Q: The target is a pyridoxamine 5'-phosphate oxidase N-terminal domain-containing protein, with this sequence: MATHSTDPGAPDPRYLSFWRERHLCTLTTLRPDGSPHVVPVGVTYDPGARLARVIASRSSRKVRHVLAAGPEGARVAVCQVDGPRWATLEGRAFVRDDPERVAEAVRRYAERYGRTPGPNPARVVVEIELTRAMGSRIR

The starting design is a 93-residue minibinder: SKIVELLESILKEAGISSDDIDSLGSFQFLASKLKKAMINKGYDESSKELDFLAEDIVMDLVDYYEEVKNGGKLSEANNGFSEEEVISLLASI

A model of the two together, with the target as the first chain:
């Protein structure tokens, strides 16, 4: 089983295309005791900004885990799997709640997933500053 | 809340801890049950859009549950279903 790495700021076009298809993803965060917590999420990948984005409610455990990591950000990974095809983005995550960043994340989510989420006053965005991109060879 | 009561009842009956509502297993279980409930109400079983809608509703329900349990503000279900419709779907599970 071969792992293929790529620059998260300049991915192979087929790798990027896979992230534009609608797939449920997972987000891994670390609990305060260092143990992993893995939950389903939607992800949008923005290579030009070297970001991935996860919209979430402020009170969710994934958001609380990111906040608990402090100002240097939380080590996280997002992953999607479709049979033999898989892709992982890794980086450091930060919680953003300013309206402009949340609105951008919602627009990107709607583009990938084909639905605009309804109003949610508790919505924040987990912005992941990407350091690694990997996966299977995508055809 | 009625939605929280229904979710906890559904999870308990399935042997799933409500603490695990955000797990992949809980998501897949709820999405499957919700899809079946929607089919029973006349939605097209072969529609890819039905799969996506069920997943979207579950994502909203998990967010809603977490906000209620942690004292946050309630999110609105905005996937084409009113609160009453969501309650009706959950109650039929």
């Amino acid at each position: 089983m071969a792992t293929h790495s790529t620059d998260p700021g300049a991915p192979d076009p087929r790798y990027l295309s896979f992230w534009r298809e609608r797939h449920l993803c997972t987000l891994t965060t670390l609990r305060p005791d260092g143990s992993p917590h893995v939950v389903p999420v939607g992800v949008t990948y923005d290579p030009g900004a070297r970001l991935a984005r996860v919209i979430a409610s402020r009170s969710s455990r994934k958001v609380r885990h990111v906040l608990a990591a402090g100002p240097e950000g939380a080590r996280v990974a997002v992953c999607q799997v479709d049979g033999p095809r898989w892709a992982t983005l890794e980086g450091r995550a930060f919680v953003r709640d300013d309206p402009e960043r949340v609105a951008e994340a919602v627009r990107r989510y709607a583009e990938r997933y084909g639905r605009t989420p309804g109003p949610n006053p508790a919505r924040v965005v987990v912005e992941i500053e990407l350091t690694r991109a990997m996966g299977s060879r995508i055809r | 809340s009625k939605i929280v009561e229904l979710l906890e009842s559904i999870l308990k009956e399935a042997g799933i801890s409500s603490d695990d509502i955000d797990s992949l297993g809980s998501f897949q279980f709820l999405a499957s049950k919700l899809k079946k409930a929607m089919i029973n109400k006349g939605y097209d079983e072969s529609s890819k859009e039905l799969d996506f809608l069920a997943e979207d509703i579950v994502m909203d329900l998990v967010d809603y549950y977490e906000e209620v349990k942690n004292g946050g503000k309630l999110s609105e279900a905005n996937n084409g279903f009113s609160e009453e419709e969501v309650i009706s779907l959950l109650a039929s599970i």

How does it sit?

A: Every structure and outcome here is computed, and none comes from an experiment. The binder's third helix supplies most of the interface. Its Glu55, Asp56 and Asp60 form salt bridges in the region of the target's Arg22 and Arg115, while its Asp63, Glu66, Glu67 and Asn70 follow the target's stretch from Ser57 to Ser60. Phe27, on the second helix, lies against the target's Leu24 and Pro40. One binder loop reaches the target's His37 and Arg61, and another runs along Gly118 to Pro121.

Q: Call the best design so far the reference. How does a variant with aspartate 56 to glutamine and aspartate 60 to leucine compare with it?

A: It falls far short in predicted affinity. In the reference, Asp56 pairs with the target's Arg22 and Arg115, and Asp60 also pairs with Arg115. With both charges gone, no reliable placement of the binder emerges. These loop arginines probably need acidic partners, though the blame cannot be divided between the swaps.

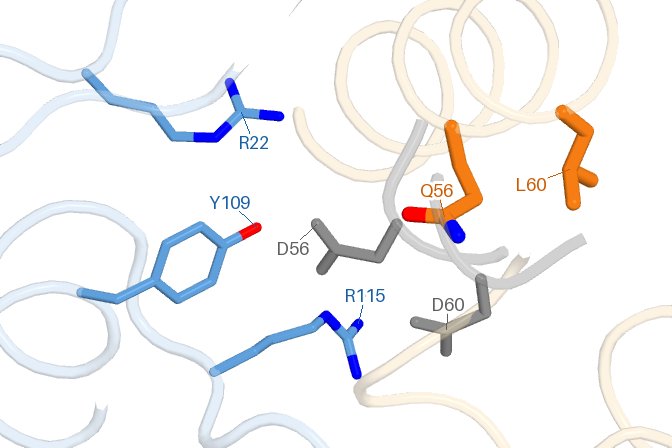
Aspartate 56 to glutamine and aspartate 60 to leucine near the target's Arg22, Tyr109 and Arg115, with old side chains gray, new ones orange and target residues blue. In every panel, a dashed line is a polar contact in that particular model; only those that persist from model to model count as bonds in the text.

Q: Does binding survive phenylalanine 27 to serine with glutamate 55 to aspartate intact?

A: No, it is predicted to weaken. Ser27 still meets the target's Pro40 but no longer Leu24. The shorter Asp55 rests against Leu24 instead of pairing with the target's Arg22, which also loses the binder's Asp56. New contacts, including a bridge from the binder's Glu49 to Arg22, apparently do not compensate.

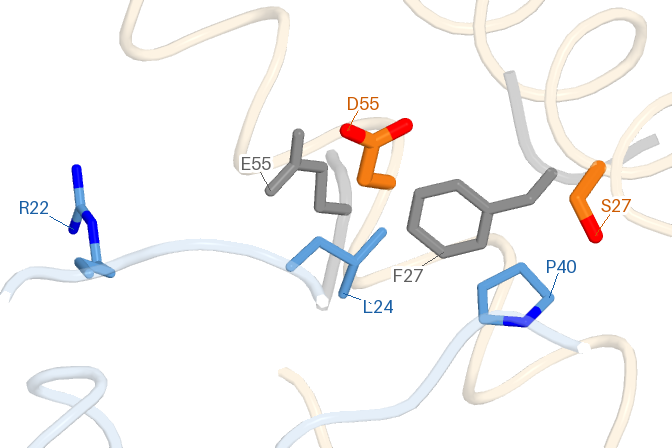
Phenylalanine 27 to serine and glutamate 55 to aspartate, with the target's Arg22, Leu24 and Pro40.

Q: Is glutamate 55 to tryptophan worth it?

A: Probably not; binding is predicted to fall. The salt bridge to the target's Arg22 gives way to packing against Leu24 and Pro40, and the binder's Phe27 loses Leu24. The bulky ring seems to sacrifice a charge pair to compete for an occupied patch.

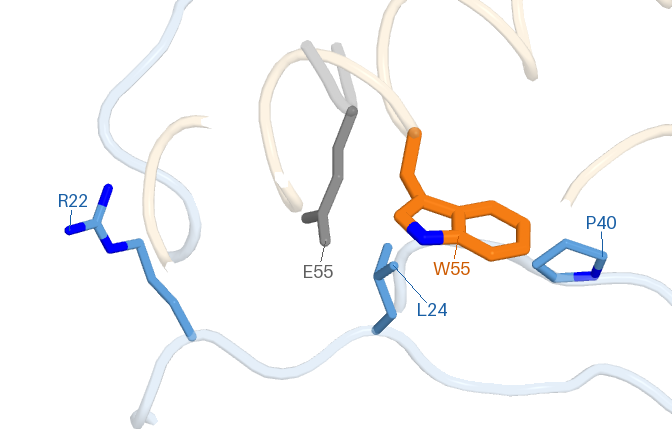
Glutamate 55 to tryptophan, with the target's Arg22, Leu24 and Pro40.

Q: Suppose the swap is glutamate 76 to arginine. Does that make a poorer binder?

A: No, it is modelled as about as good as before. This loop glutamate only grazes the target's Pro119, and arginine finds no lasting partner. The binder's neighboring Ser75 leaves the target's Asn120 at no evident cost. The swap is not kept.

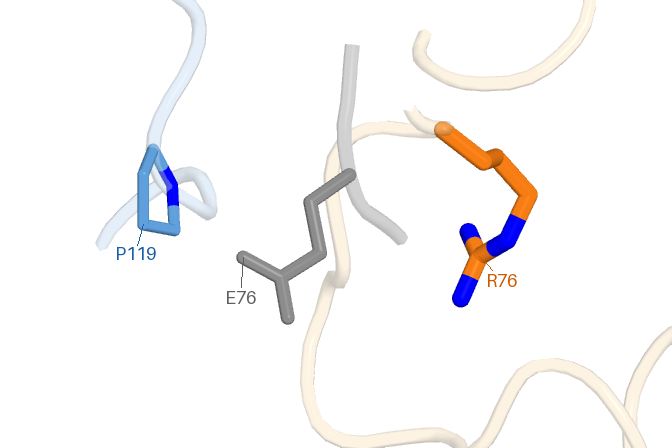
Glutamate 76 to arginine, with the target's Pro119.

Q: Judge phenylalanine 27 to isoleucine with phenylalanine 52 to tyrosine: does binding drop?

A: Yes, the predicted binding drops. Tyr52 lies against the target's Arg22 just as phenylalanine does. Ile27 keeps the target's Pro40 but misses Leu24, and the binder's Met59 loses the target's Val41. A branched side chain may cover this patch less well than a flat ring, but the trial does not isolate that swap.

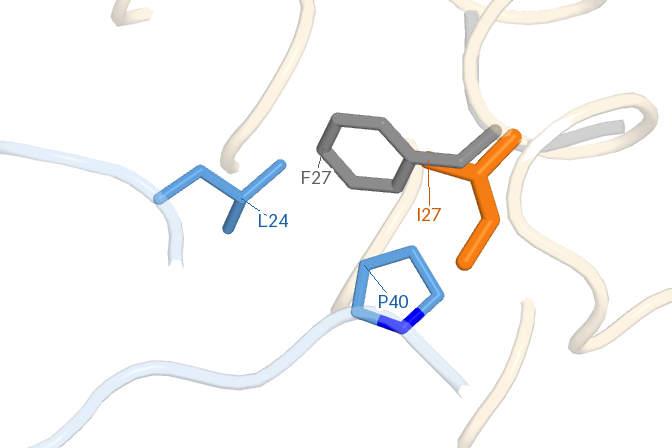
Phenylalanine 27 to isoleucine, with the target's Leu24 and Pro40.

Q: Can phenylalanine 27 to methionine with glutamate 55 to serine be regarded as beneficial?

A: No, the pair is predicted to be severely detrimental. The ring that covers the target's Leu24 and Pro40 disappears along with an acid that holds Arg22, and the binder has no dependable pose. Losing both neighboring anchors is a plausible cause, and the starting design remains the reference.

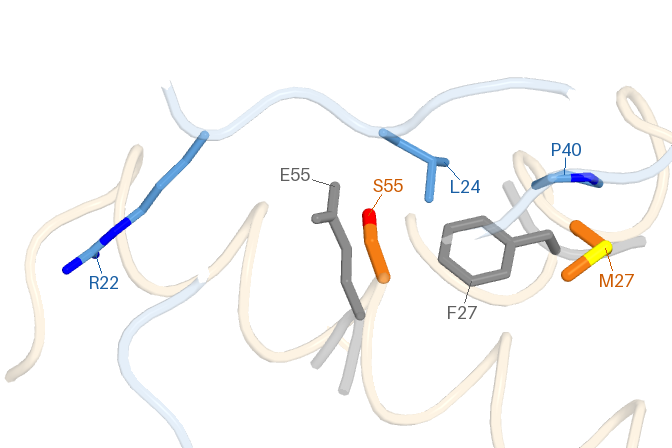
Phenylalanine 27 to methionine and glutamate 55 to serine, with the target's Arg22, Leu24 and Pro40.

Q: How does serine 75 to threonine compare with the reference?

A: Its computed affinity matches closely. The loop serine rests against the target's Asn120, whereas threonine makes no persistent contact. As in the trial at position 76, that touch appears dispensable. The swap is set aside.

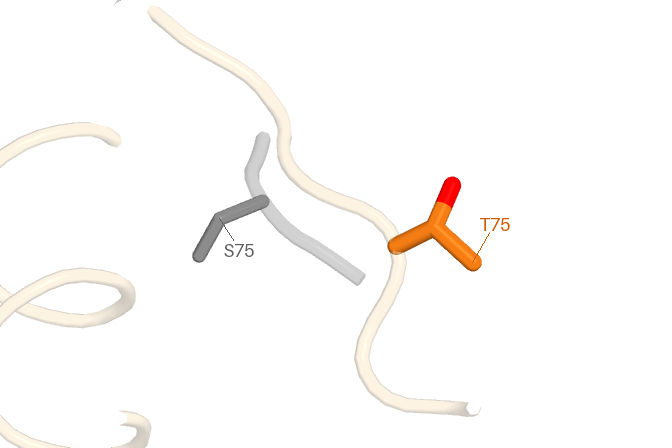
Serine 75 to threonine, with the old binder laid onto the new pose and no target residue near enough to draw.

Q: Does binding hold up under phenylalanine 52 to serine with glutamate 67 to alanine?

A: No, it weakens in the prediction. Ser52 still contacts the target's Arg22 and adds a backbone hydrogen bond. Glu67, however, hydrogen-bonds to the target's Arg58 and Ser59 backbone and the Ser59 side chain, while packing against Ser57 and Ala122. Alanine offers no such bonds and merely brushes Ser57 and Asn120. The binder shifts, and its Asp56 loses the bridge to the target's Arg115. The missing glutamate is the likelier cause, though both swaps may contribute.

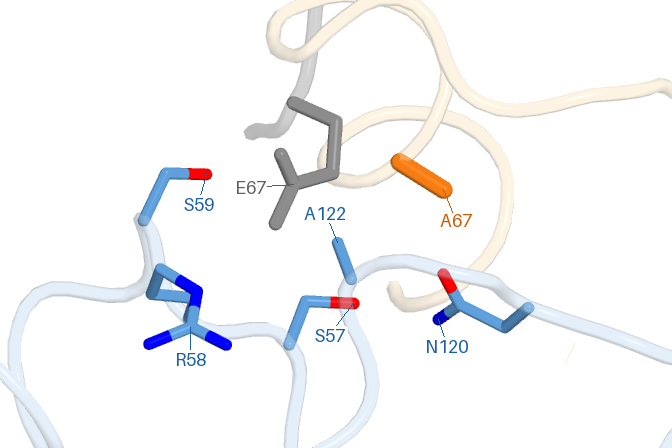
Glutamate 67 to alanine, with the target's Ser57, Arg58, Ser59, Asn120 and Ala122.

Q: What about alanine 77 to valine? Worth it?

A: Probably, yes. A gain in binding is predicted, and this variant becomes the reference. Neither residue at this loop position makes steady contact with the target, so the contacts do not explain the gain.

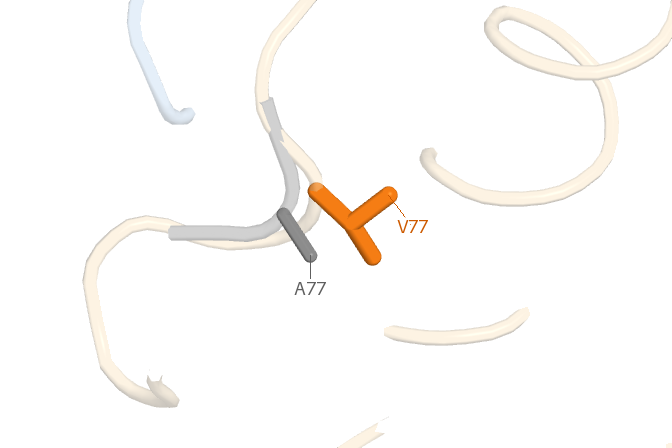
Alanine 77 to valine, with no target residue near enough to draw.

Q: Suppose aspartate 20 to tyrosine is added. Is the binder poorer?

A: Yes, it is expected to be poorer, so the swap is dropped. Both residues at this loop position only skim the target's Arg61. Removing a negative charge near an arginine might matter, but the contacts show no clear cause.

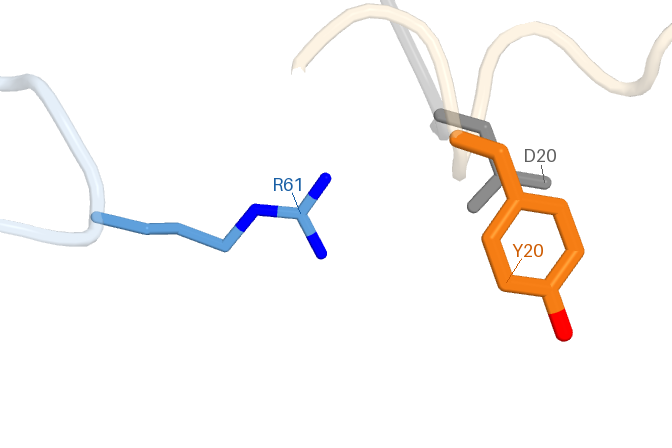
Aspartate 20 to tyrosine, with the target's Arg61.

Q: Judge glutamate 5 to serine with methionine 59 to leucine: does binding drop?

A: No, predicted binding climbs, and both swaps join Val77 in the reference. Position 5, on the first helix, has no stable contact before or after. On the third helix, Met59 meets the target's Val41, whereas Leu59 meets Leu24, beside the binder's Phe27. A less flexible hydrophobic side chain may suit that patch, but neither swap can be credited alone.

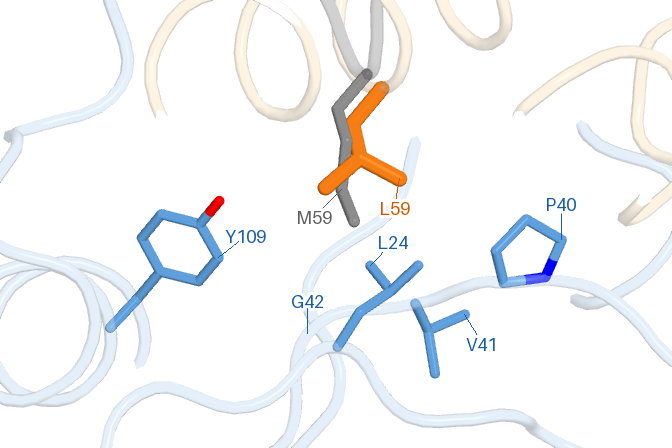
Methionine 59 to leucine, with the target's Leu24, Pro40, Val41, Gly42 and Tyr109.

Q: Is aspartate 20 to tyrosine with aspartate 60 to glutamate beneficial?

A: No, the pair is computed to be inconsequential and is not kept. Tyr20 again skims the target's Arg61. The longer Glu60 gives up the bridge to the target's Arg115 and only brushes Pro117 and Arg123, while the binder's Glu66 gains a bridge to Arg61. That may offset the loss. Since the reference has changed too, it is unclear why Tyr20 is tolerated here.

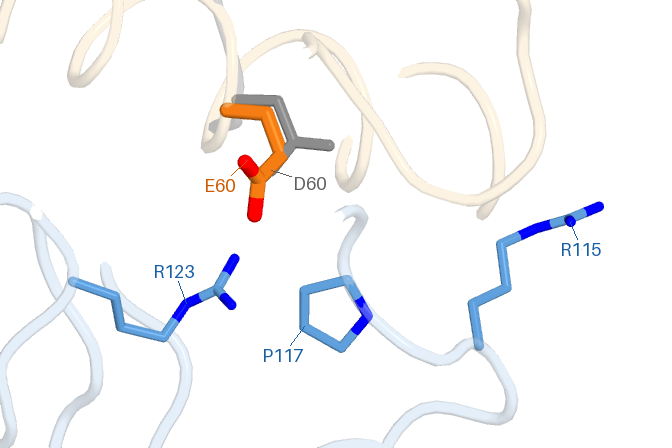
Aspartate 60 to glutamate, with the target's Arg115, Pro117 and Arg123.

Q: How does glutamate 55 to tryptophan compare with the current reference?

A: It falls far short in predicted affinity. Tryptophan again abandons the target's Arg22 for Leu24 and Pro40, and the binder's Phe27 again loses Leu24. The binder's Phe52 also loses a backbone hydrogen bond to Arg22 that this reference has. The binder's Glu49 pairs with that arginine, but seems a poor substitute.

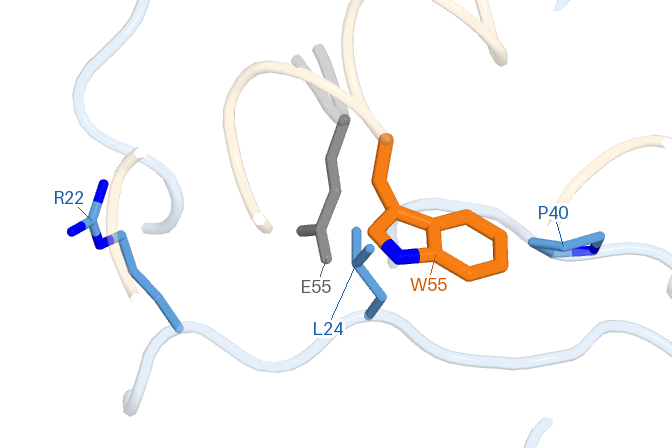
Glutamate 55 to tryptophan, with the target's Arg22, Leu24 and Pro40.

Q: Does binding survive glutamate 66 to isoleucine intact?

A: No, it is predicted to weaken sharply. In this reference, Glu66 lies against the target's Ser60 and hydrogen-bonds to the Arg61 backbone. Isoleucine packs against Ser59 and Ser60 but cannot make that bond. The binder's Asp63 also loses a bridge to the target's Lys62, and its Asn70 a hydrogen bond to the target's Ser59. Nonpolar contact seems unable to replace this polar network.

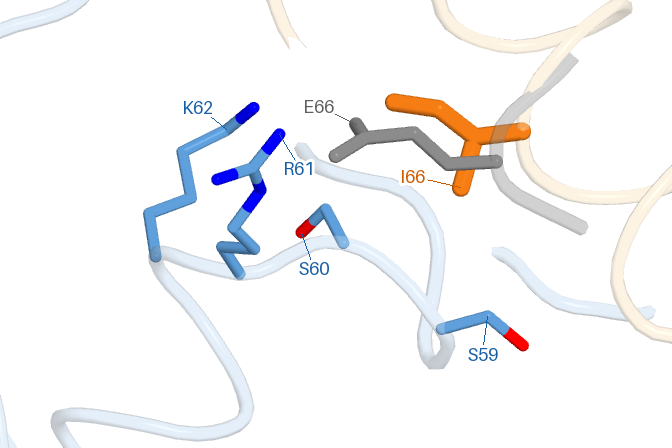
Glutamate 66 to isoleucine, with the target's Ser59, Ser60, Arg61 and Lys62.

Q: Is aspartate 19 to asparagine worth making?

A: Not for binding; no change is expected, and Asp19 stays. Both versions of this loop residue make a backbone hydrogen bond to the target's Arg61, which presumably does not depend on side-chain charge.

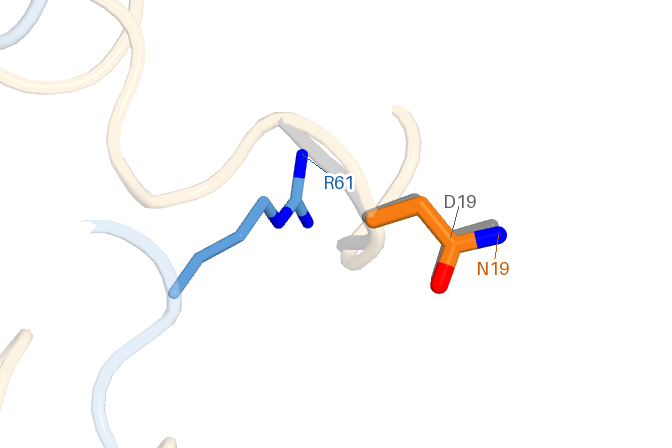
Aspartate 19 to asparagine, with the target's Arg61.

Q: Suppose asparagine 78 to phenylalanine and asparagine 79 to serine are present. Is the binder poorer?

A: Yes, the modelled binding is poorer. Asn78 nestles against the target's Gly118, their backbones hydrogen-bonded, while Phe78 has no regular contact. Position 79 only grazes the target's Arg115 either way. Farther off, the binder's Asp22 loses its bonds to the target's His37 and Arg61 and pairs with Lys62 instead. The altered loop may unsettle the wider fit.

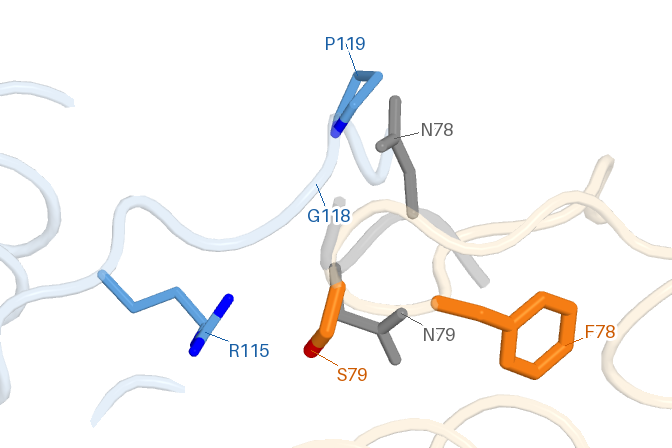
Asparagine 78 to phenylalanine and asparagine 79 to serine, with the target's Arg115, Gly118 and Pro119.

Q: Judge phenylalanine 52 to tyrosine with asparagine 70 to alanine: does binding drop?

A: No, it holds steady in the prediction, and the reference stays. Tyr52 preserves both the packing and the backbone hydrogen bond with the target's Arg22. Ala70 loses the hydrogen bond to the target's Ser59 backbone, which therefore looks expendable. Tolerance of Tyr52 here also points toward Ile27 as the earlier problem.

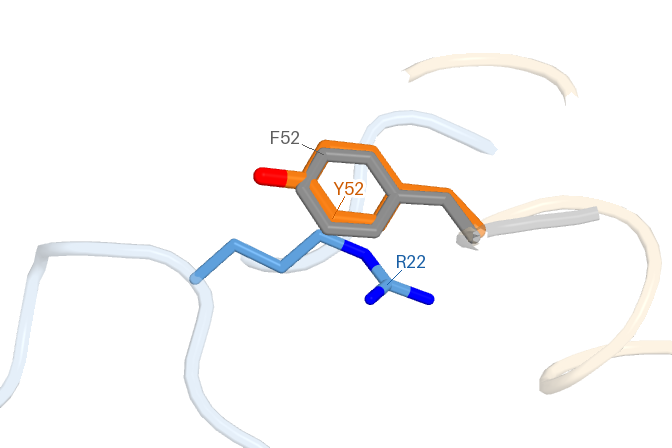
Phenylalanine 52 to tyrosine, with the target's Arg22.

Q: Can aspartate 20 to glutamate with glutamate 67 to leucine be regarded as beneficial?

A: No, it is predicted to be detrimental. Glu20 keeps the charge and the faint contact with the target's Arg61. Leu67 only brushes the site where glutamate hydrogen-bonds to the target's Arg58 and Ser59, and the binder's Asp63, Glu66 and Asn70 lose polar bonds too. Together with the Ala67 trial, this suggests the site needs a hydrogen-bond acceptor, though neither trial changes position 67 alone.

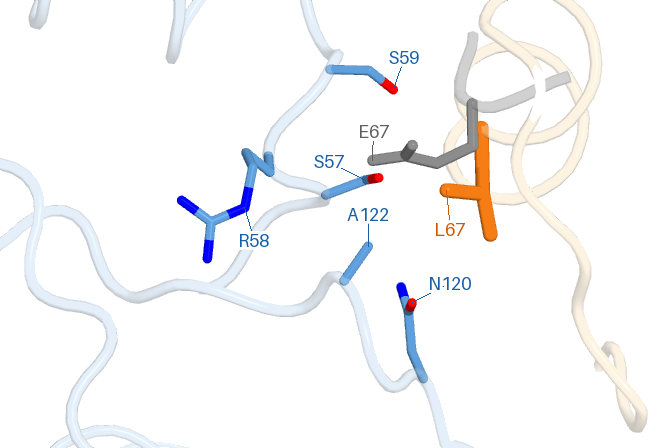
Glutamate 67 to leucine, with the target's Ser57, Arg58, Ser59, Asn120 and Ala122.

Q: Which design is best overall?

A: The one carrying glutamate 5 to serine, methionine 59 to leucine and alanine 77 to valine. It is predicted to bind better than the start, with a confidently modelled interface.

Its sequence is: SKIVSLLESILKEAGISSDDIDSLGSFQFLASKLKKAMINKGYDESSKELDFLAEDIVLDLVDYYEEVKNGGKLSEVNNGFSEEEVISLLASI

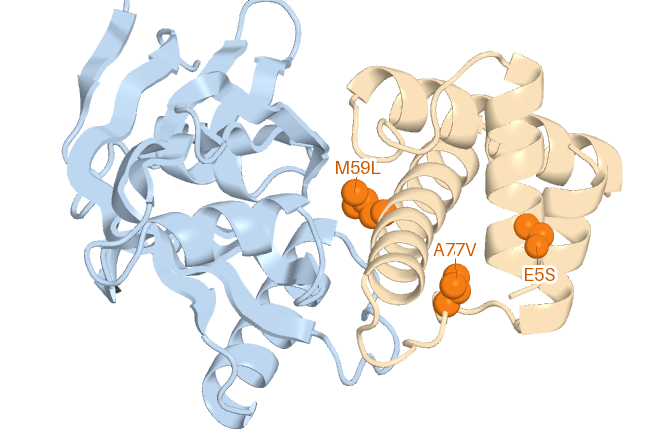
The whole final complex, with the target pale blue, the binder pale orange and side chains that differ from the start as orange spheres.

Q: What does this target want from a binder?

A: The predictions favor an acidic helix face with a small hydrophobic patch beside it. The binder's Glu55, Asp56 and Asp60 serve the target's Arg22 and Arg115, although the bridge from position 60 may be negotiable. Its Glu66 and Glu67 supply hydrogen-bond acceptors for the target's backbone from Arg58 to Arg61. Single swaps support Glu55 and Glu66 directly, while the case for the other acids rests on paired ones.

For the target's Leu24 and Pro40, the predictions favor phenylalanine at binder position 27, with leucine at 59 alongside. Either phenylalanine or tyrosine suits position 52, and Asn78 appears worth keeping against the target's Gly118. Val77 helps for reasons unknown, while positions 19, 70, 75 and 76 tolerate the swaps tried. The predictions argue against trading the helix's acids for hydrophobic side chains, removing the ring at 27, or crowding its patch with a bulky residue at 55.